Antibody Fv designs against a DUF2829 protein

The target was a DUF2829 domain-containing protein from Negativicutes, possibly one domain of a longer chain.

Target sequence: MELKEGLLGFDTAIQLLKDDCKVTREKWVEQGKFIVYQKGYPKGIPCNKNTAEAWGLNEGDLFICNPYLQVRNEDGSHSMYSPSSDDVLAEDWCLYLTDDELAFNGLI

Starting Fv: VH: QVQLQESGGGLVNLGGSMTLSCVASGFDFDDYYMSWVRQTPEKTLELVAAISKSGILTYYPDTLKGRVTISRDNAKKTLYLQMSSLNFEDTALYYCARQSTDLHAEDYWGQGTTVTVSS VL: DIELTQSPPSLPVSLGDQVSISCRSSQSVLHSNGNNNLHWYLQKPGQSPKLVIYKVSNRYSGVPDRFSGSGSGTDFTLKISRVAAEDLGLYFCSQQYFLQRTFGSGTKLEIK

Folding the sequences together gives this model.
């Protein structure tokens, strides 16, 4: 698959996420909404104050984080992404490319 | 210890075909984008192809599209380059290289395998 | 395509000299995130290229502090403050973004 490939199914979008690419749906592009793959921390990461309070740990205690998906929302905030059935069945998945990526690859 | 070992080079006839291999060890091959970069007899470096971790995304310079294919087998920790319709400009030392995602640079290169195109 | 032009193509030196190698790109390699993905490689005789400087000015692991890089946009410089014998060879600049990349024309650093 080359950079200019068209709209994709969710299975291909998952593979692209695991390739450290940003993915979006065509209908999300104008919103600036996209998904990323957070690989997690299988050996642990020092927990921050919020995590320590929530879990009854001490700040700095190692906390194992499994991989998960994140969404960048239209307002610029980030949250955990859980795909709906509409998302899973969608055929309008594509790479999310920045203006720099478009220009550098000769697309604008 | 990181190792990339290319093989499959040699003498080929004009218009012929060839497949190069690169066996990786000493690092998690599946976590790296990979590329083939060649060095001409004039010592010029040229990207031949690049491939994502899963192999799903590939990139070729416009001048090579249609006659070059990059692929990978993550179970065998091996990168491949297939070339066809070889011409004299394809004579070069072909390097396998891994791309560091954090650095956006090839941070380790193999020793290379030489392809010589003759008539 | 982004062309990278290095100068000089050959640079004869004495050990201990301070030297500079120039790399000029045909268009800006400065991304909207403020990074220039401009790197420097050294290929010693009989060896493969090795990363020396990444993202303009950052020394790769194990690279001595006599190497420094500078520049932005289209003009970049690699400087070696006291050339040692192990610094001799062929230097390439490179720009890279996502899957595409190009390499400079090369500068040979050799004994006078």
């Amino acid at each position: 698959m080359e950079l200019k490939e068209g709209l994709l199914g969710f299975d291909t979008a998952i593979q692209l996420l695991k390739d450290d690419c940003k993915v979006t749906r065509e209908k999300w592009v104008e919103q600036g909404k996209f998904i990323v793959y957070q690989k997690g921390y299988p050996k642990g990461i020092p927990c921050n104050k919020n995590t320590a309070e929530a879990w009854g740990l001490n700040e700095g205690d190692l906390f194992i984080c499994n991989p998960y998906l994140q969404v960048r929302n239209e307002d610029g905030s980030h949250s955990m992404y859980s795909p709906s059935s509409d998302d899973v069945l969608a055929e309008d998945w594509c790479l999310y490319l920045t203006d720099d990526e478009l220009a550098f690859n000769g697309l604008i | 210890q990181v190792q990339l070992q290319e093989s499959g080079g040699g003498l080929v006839n004009l218009g012929g075909s060839m497949t190069l291999s690169c066996v990786a060890s000493g690092f998690d091959f599946d976590d790296y984008y990979m590329s083939w970069v060649r060095q001409t007899p004039e010592k010029t470096l040229e990207l031949v192809a690049a491939i994502s971790k899963s192999g799903i995304l590939t990139y070729y310079p416009d001048t090579l599209k249609g006659r070059v294919t990059i692929s990978r087998d993550n179970a065998k920790k091996t990168l491949y380059l297939q070339m066809s319709s070889l011409n004299f400009e394809d004579t070069a030392l072909y390097y396998c290289a891994r791309q560091s995602t954090d650095l956006h640079a090839e941070d380790y290169w193999g020793q290379g395998t030489t392809v010589t195109v003759s008539s | 395509d982004i062309e990278l032009t290095q100068s000089p193509p050959s640079l004869p030196v004495s050990l201990g000299d301070q030297v500079s190698i120039s790399c000029r790109s045909s268009q800006s390699v400065l991304h909207s995130n403020g990074n220039n993905n401009l790197h420097w490689y050294l290929q010693k005789p009989g060896q493969s290229p090795k990363l020396v400087i990444y993202k303009v000015s950052n020394r790769y692991s194990g690279v001595p502090d006599r190497f420094s890089g500078s520049g932005s946009g289209t003009d970049f410089t690699l400087k070696i403050s006291r050339v040692a014998a192990e610094d001799l060879g062929l230097y390439f600049c490179s720009q890279q973004y996502f899957l595409q990349r190009t390499f400079g024309s090369g500068t040979k650093l050799e004994i006078k």

The site took in the target's N-terminus, a helix and loop running from Gln15 to Cys21, and a C-terminal helix bearing Asp100, Glu101 and Phe104. Binder residues are labelled heavy or light, unlabelled residues are the target's, and numbering is sequential along each chain, not by an antibody scheme. All structures and effects on binding were computed predictions, and none was measured. The starting Fv was the first working design.

Design 1. Following light S32G, the complex was predicted to be about equally stable, and the working design stayed. Light Ser32, in CDR-L1, had made a backbone hydrogen bond to Asp100. Glycine held no lasting contact, which suggested that the bond was dispensable.

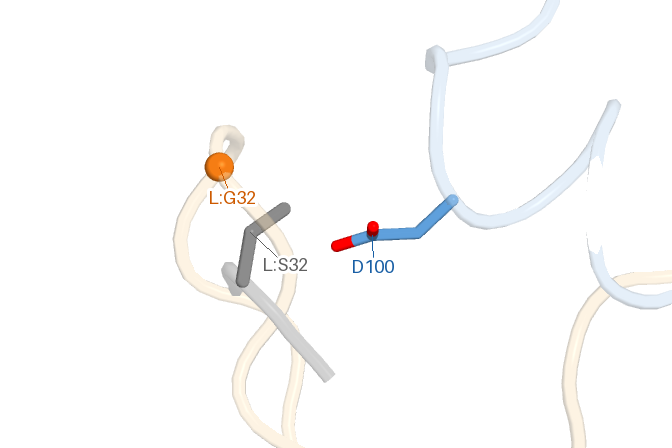
Light S32G beside target Asp100, with the old side chain gray, the new one orange and target residues blue. In every panel, a dashed line is a polar contact in that particular model; the text goes by what most predictions agree on, which may be fewer bonds.

Design 2. The heavy S52R/S54T plus light F98L variant was thought about as able to bind, and was not kept. In CDR-H2, heavy Arg52 hydrogen-bonded to the backbone of Asp19, while heavy Thr54 retained serine's bonds to Asp19 and also met Lys18. Light residue 98, in CDR-L3, shifted from Leu3 and Cys21 to Glu101 and Phe104. Gains and losses may have cancelled.

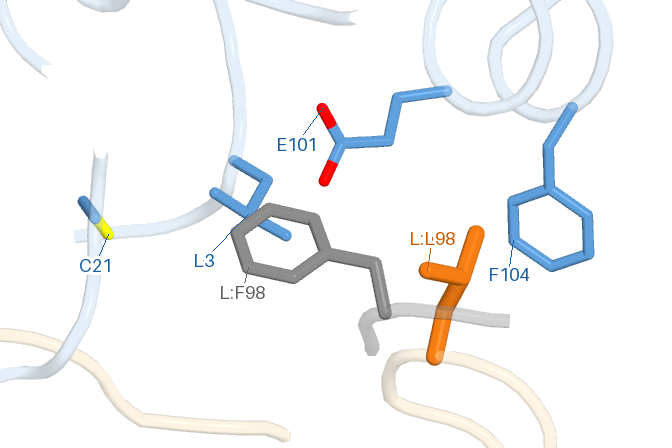
Light F98L with target Leu3, Cys21, Glu101 and Phe104.

Design 3. With heavy S54A, predicted binding was far weaker than the working design's. Alanine kept the backbone hydrogen bond to Asp19 but lost the side-chain one. Since only a hydroxyl had been removed, that group appeared to be an important partner for the aspartate.

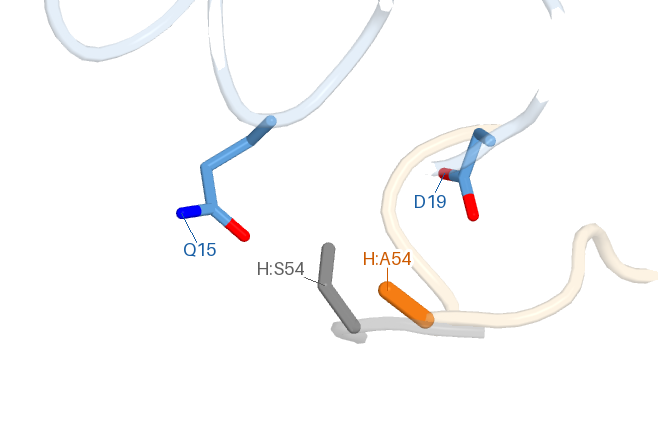
Heavy S54A with target Gln15 and Asp19.

Design 4. The predicted verdict on heavy S54R plus light H31Y/Q95Y was detrimental. Heavy Arg54 lost the side-chain bond to Asp19 and brought positive charge near Lys18. Light Tyr31 gave up histidine's contact with Phe104 and only grazed Glu101, while light Tyr95 settled against Phe104. The missing hydroxyl was a plausible cause, though not isolated here.

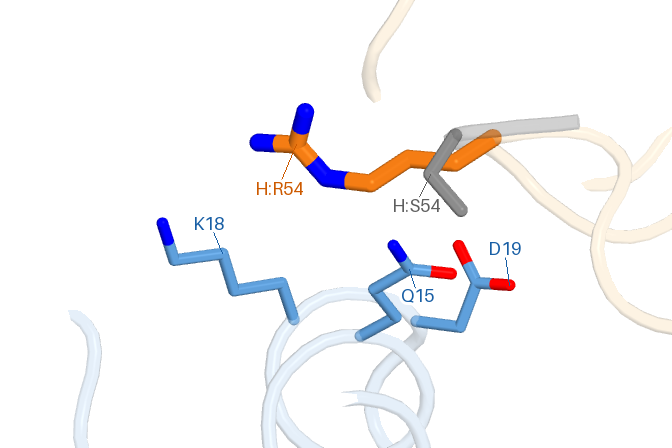
Heavy S54R with target Gln15, Lys18 and Asp19.

Design 5. Heavy K53D loosened the modelled hold on the target. The lysine had formed a salt bridge with Asp20 and a backbone hydrogen bond to Asp19. Aspartate lost both and set a negative charge beside the two acids, which probably outweighed any relief from removing a positive charge near Lys39.

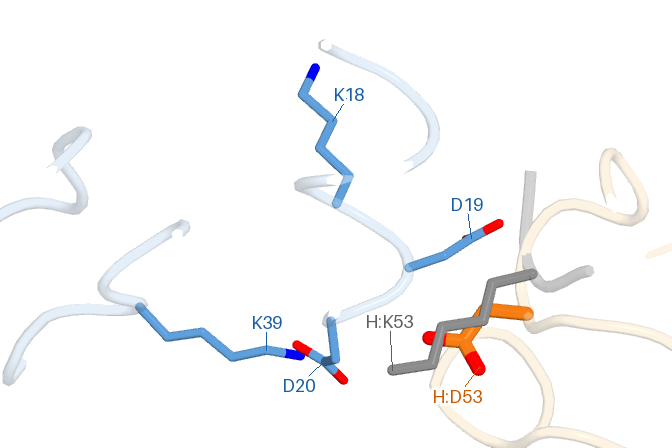
Heavy K53D with target Lys18, Asp19, Asp20 and Lys39.

Design 6. Heavy I56H was a setback for predicted binding. Like isoleucine, histidine lay against Gln15 and bonded backbone to backbone with Met1, and heavy Thr58 even gained a backbone bond to Leu3. The contacts did not explain the loss, though a polar ring may have suited this spot less than an aliphatic chain.

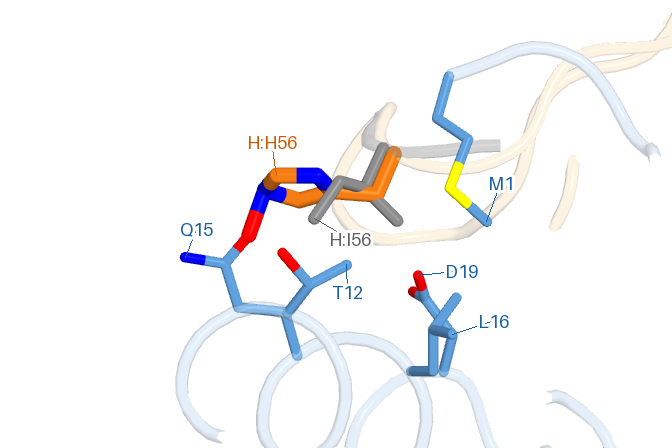
Heavy I56H with target Met1, Thr12, Gln15, Leu16 and Asp19.

Design 7. Following heavy S52I, the complex was predicted to be more stable, and this became the working design. Isoleucine still rested against Asp19, although serine's hydrogen bond was gone, as was the backbone bond from heavy Lys53. Light Tyr97 gained contact with Asp100 and a backbone bond to Asn105. The larger side chain may have seated the Fv better overall.

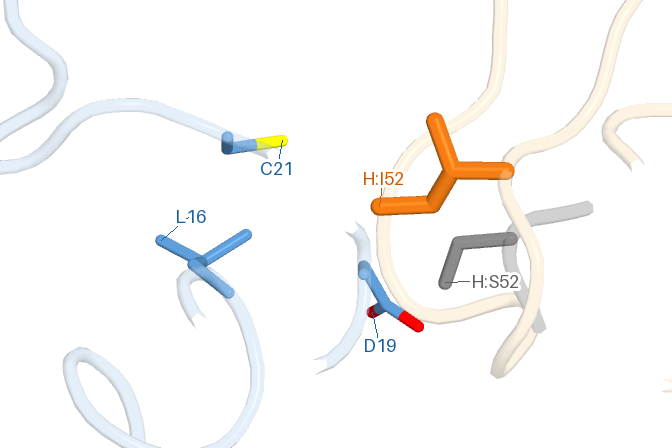
Heavy S52I with target Leu16, Asp19 and Cys21.

Design 8. The heavy L57D variant was thought far less able to bind. This CDR-H2 leucine had nestled against Leu16 and Leu95, and with aspartate the complex could not be modelled reliably. Burying a charge on that hydrophobic patch was probably too costly.

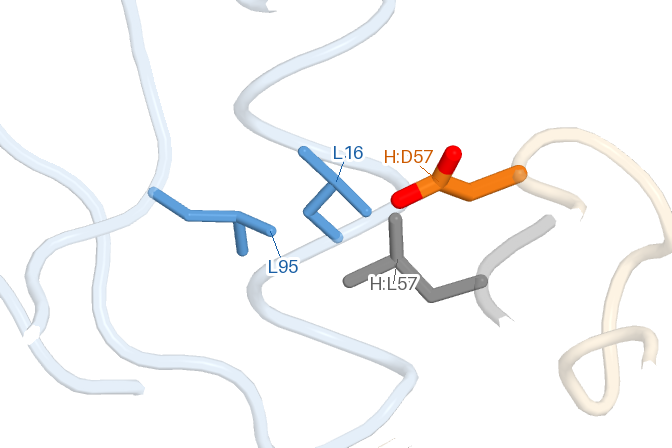
Heavy L57D with target Leu16 and Leu95.

Design 9. With heavy S54K, computed binding was far weaker. Lysine touched Asp19 and kept the backbone bond, but replaced the hydroxyl's bond with no salt bridge. Light Tyr97 and light Phe98 also lost contact with Asp100 and Leu97, respectively. Opposite charge seemed no substitute for a short, well-placed donor.

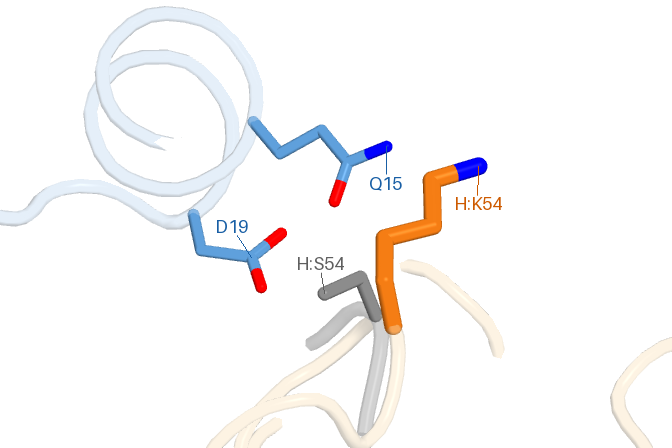
Heavy S54K with target Gln15 and Asp19.

Design 10. Light F98L, this time alone, was predicted to be detrimental. The phenylalanine had spanned Cys21, Leu97 and Asn105, whereas leucine reached only Met1. The broad ring likely filled this space better, and in design 2 the other mutations or the different background may have masked the cost.

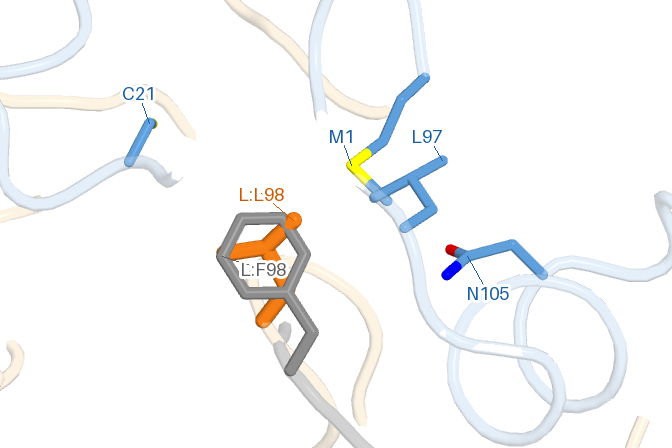
Light F98L with target Met1, Cys21, Leu97 and Asn105.

Design 11. Heavy I56L/L103E plus light Y97L tightened the predicted hold and became the working design. Heavy Leu56 stayed against Gln15 and Leu16 and restored the backbone bond to Met1, absent from the previous working design. Nearby, heavy Thr58 bonded to Met1, heavy Ile52 reached Cys21 and heavy Tyr59 reached Leu3. Light Leu97 preserved tyrosine's contacts, and heavy residue 103, in CDR-H3, had no consistent contact before or after. A closer CDR-H2 fit may have helped, but no single mutation could be credited.

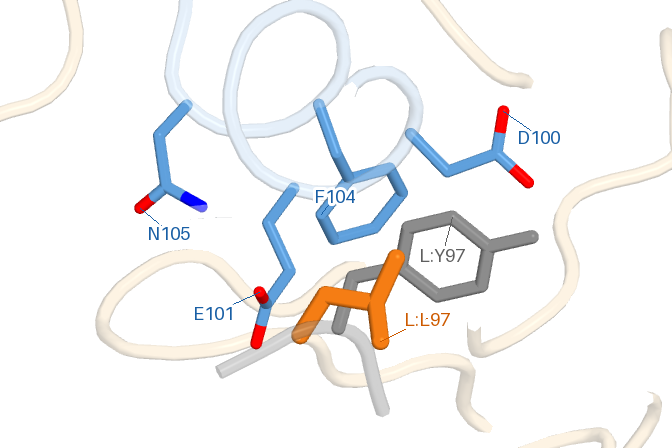
Light Y97L with target Asp100, Glu101, Phe104 and Asn105.

Design 12. Heavy L57P/Y59L plus light L30Q was a large setback for predicted binding, and yielded no trustworthy structure. Heavy Leu57 had touched Met1 and Leu3, heavy Tyr59 had touched Leu3 and Asn105, and light Leu30 had made a backbone bond to Asp100. Proline may have distorted CDR-H2, but the three effects could not be separated.

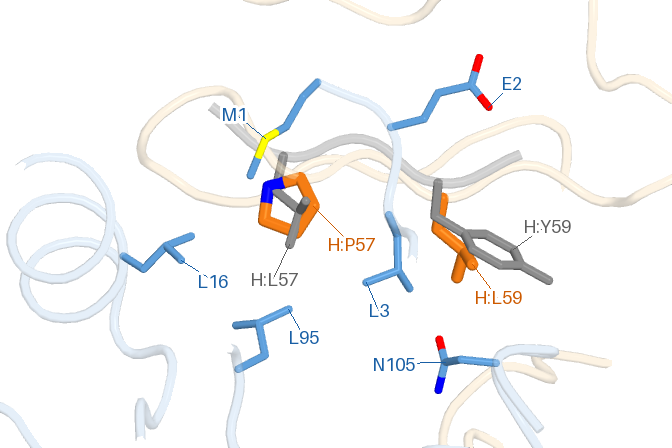
Heavy L57P/Y59L laid onto the earlier design's pose, with target Met1, Leu3, Leu16 and Asn105.

Design 13. Following light H31R, the modelled complex was less stable. The histidine had no persistent contact in the working design, and arginine merely brushed Glu101. Heavy Ile52 lost Cys21, and heavy Leu56 and Leu57 lost their links to Met1, so the cost seemed indirect.

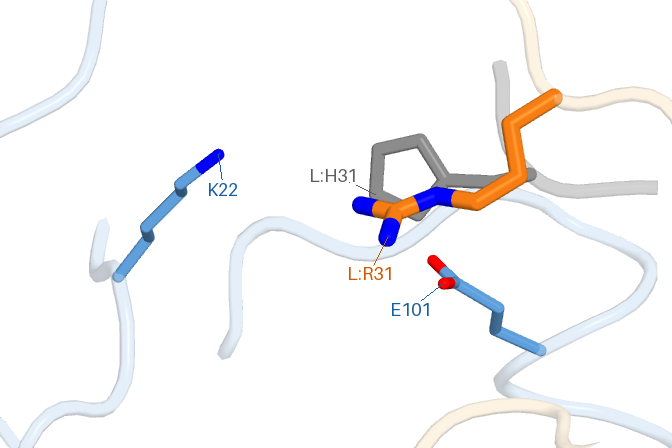
Light H31R with target Lys22 and Glu101.

Design 14. The heavy L56M variant was thought about as able to bind, and was not adopted. Methionine reproduced leucine's contacts with Met1, Gln15 and Leu16, consistent with a position suited to nonpolar chains. Heavy Lys65 gained a salt bridge with Glu2, while heavy Ile52 lost Cys21.

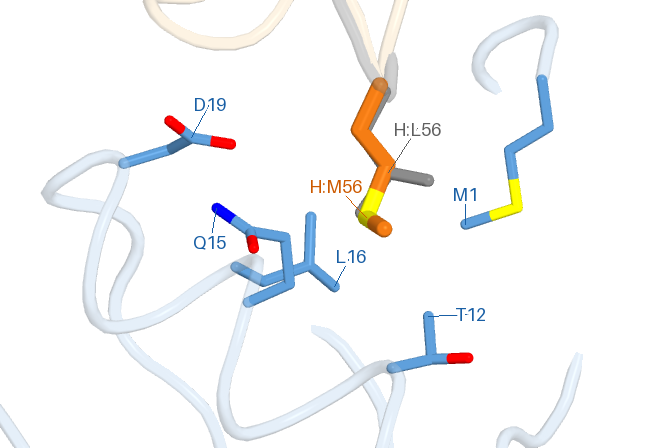
Heavy L56M with target Met1, Thr12, Gln15, Leu16 and Asp19.

Design 15. With light V29K, predicted binding was stronger, and the mutation was carried forward. Valine had lain against Asp100 and Phe104, yet lysine only skimmed Asp100, and light Leu30 exchanged its backbone bond to Asp100 for packing. These contacts did not explain the gain, although positive charge near an acidic helix may have helped.

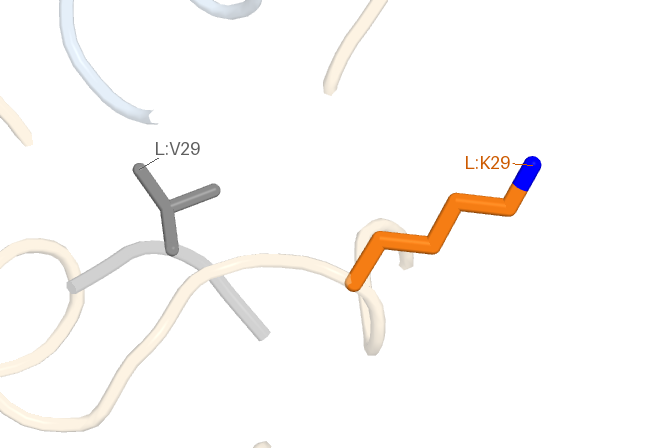
Light V29K, with the old binder laid onto the new pose and no target residue close enough to draw.

Design 16. The predicted verdict on light L99G was strongly detrimental. Light Leu99 had made a backbone hydrogen bond to Asn105, which glycine scarcely reached. Heavy Lys53 also lost packing with Asp20, and heavy Thr58 a bond to Met1. Glycine's flexibility may have unsettled CDR-L3 and its neighbours.

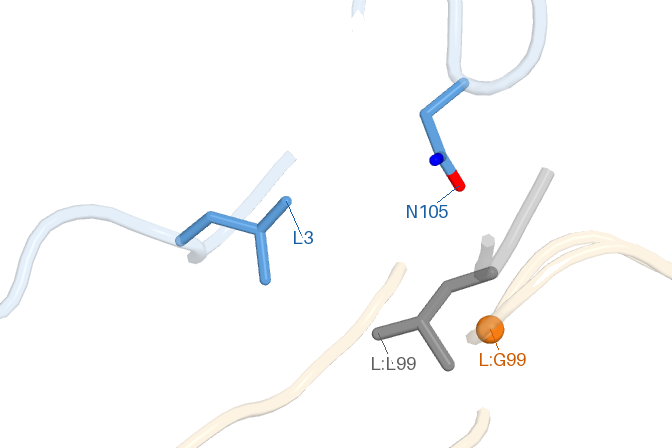
Light L99G with target Leu3 and Asn105.

The best was design 15, carrying heavy S52I/I56L/L103E and light V29K/Y97L. It was predicted to bind far better than the starting Fv, with a confidently modelled interface.

Final sequence: VH: QVQLQESGGGLVNLGGSMTLSCVASGFDFDDYYMSWVRQTPEKTLELVAAIIKSGLLTYYPDTLKGRVTISRDNAKKTLYLQMSSLNFEDTALYYCARQSTDEHAEDYWGQGTTVTVSS VL: DIELTQSPPSLPVSLGDQVSISCRSSQSKLHSNGNNNLHWYLQKPGQSPKLVIYKVSNRYSGVPDRFSGSGSGTDFTLKISRVAAEDLGLYFCSQQLFLQRTFGSGTKLEIK

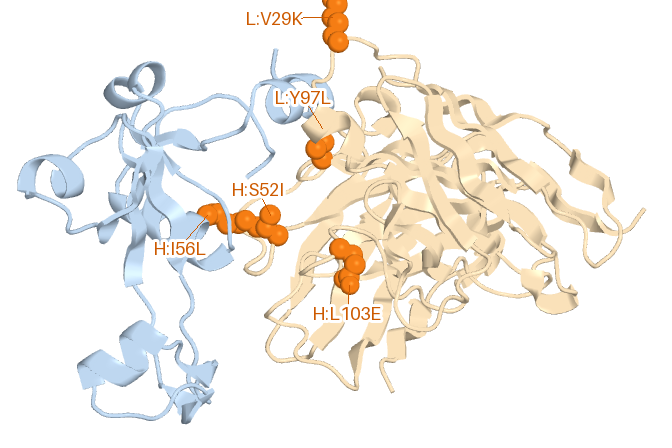
The final complex, with the target pale blue, the binder pale orange and side chains that differ from the start as orange spheres.

The predictions favored an interface carried by CDR-H2 and CDR-L3. At Asp19 and Asp20, they favored a small hydroxyl side chain at heavy 54, lysine at heavy 53 and isoleucine over serine at heavy 52. Toward the N-terminus and Leu16, they favored a nonpolar chain such as leucine or methionine at heavy 56 and leucine at heavy 57, with backbone bonds from heavy 56 and 58. Along the C-terminal helix, they favored phenylalanine at light 98, leucine at light 99 and lysine over valine at light 29, with leucine accommodated at light 97. They argued against losing the heavy 54 hydroxyl, acids at heavy 53 or 57, histidine at heavy 56, arginine at light 31, a smaller side chain at light 98 and glycine at light 99.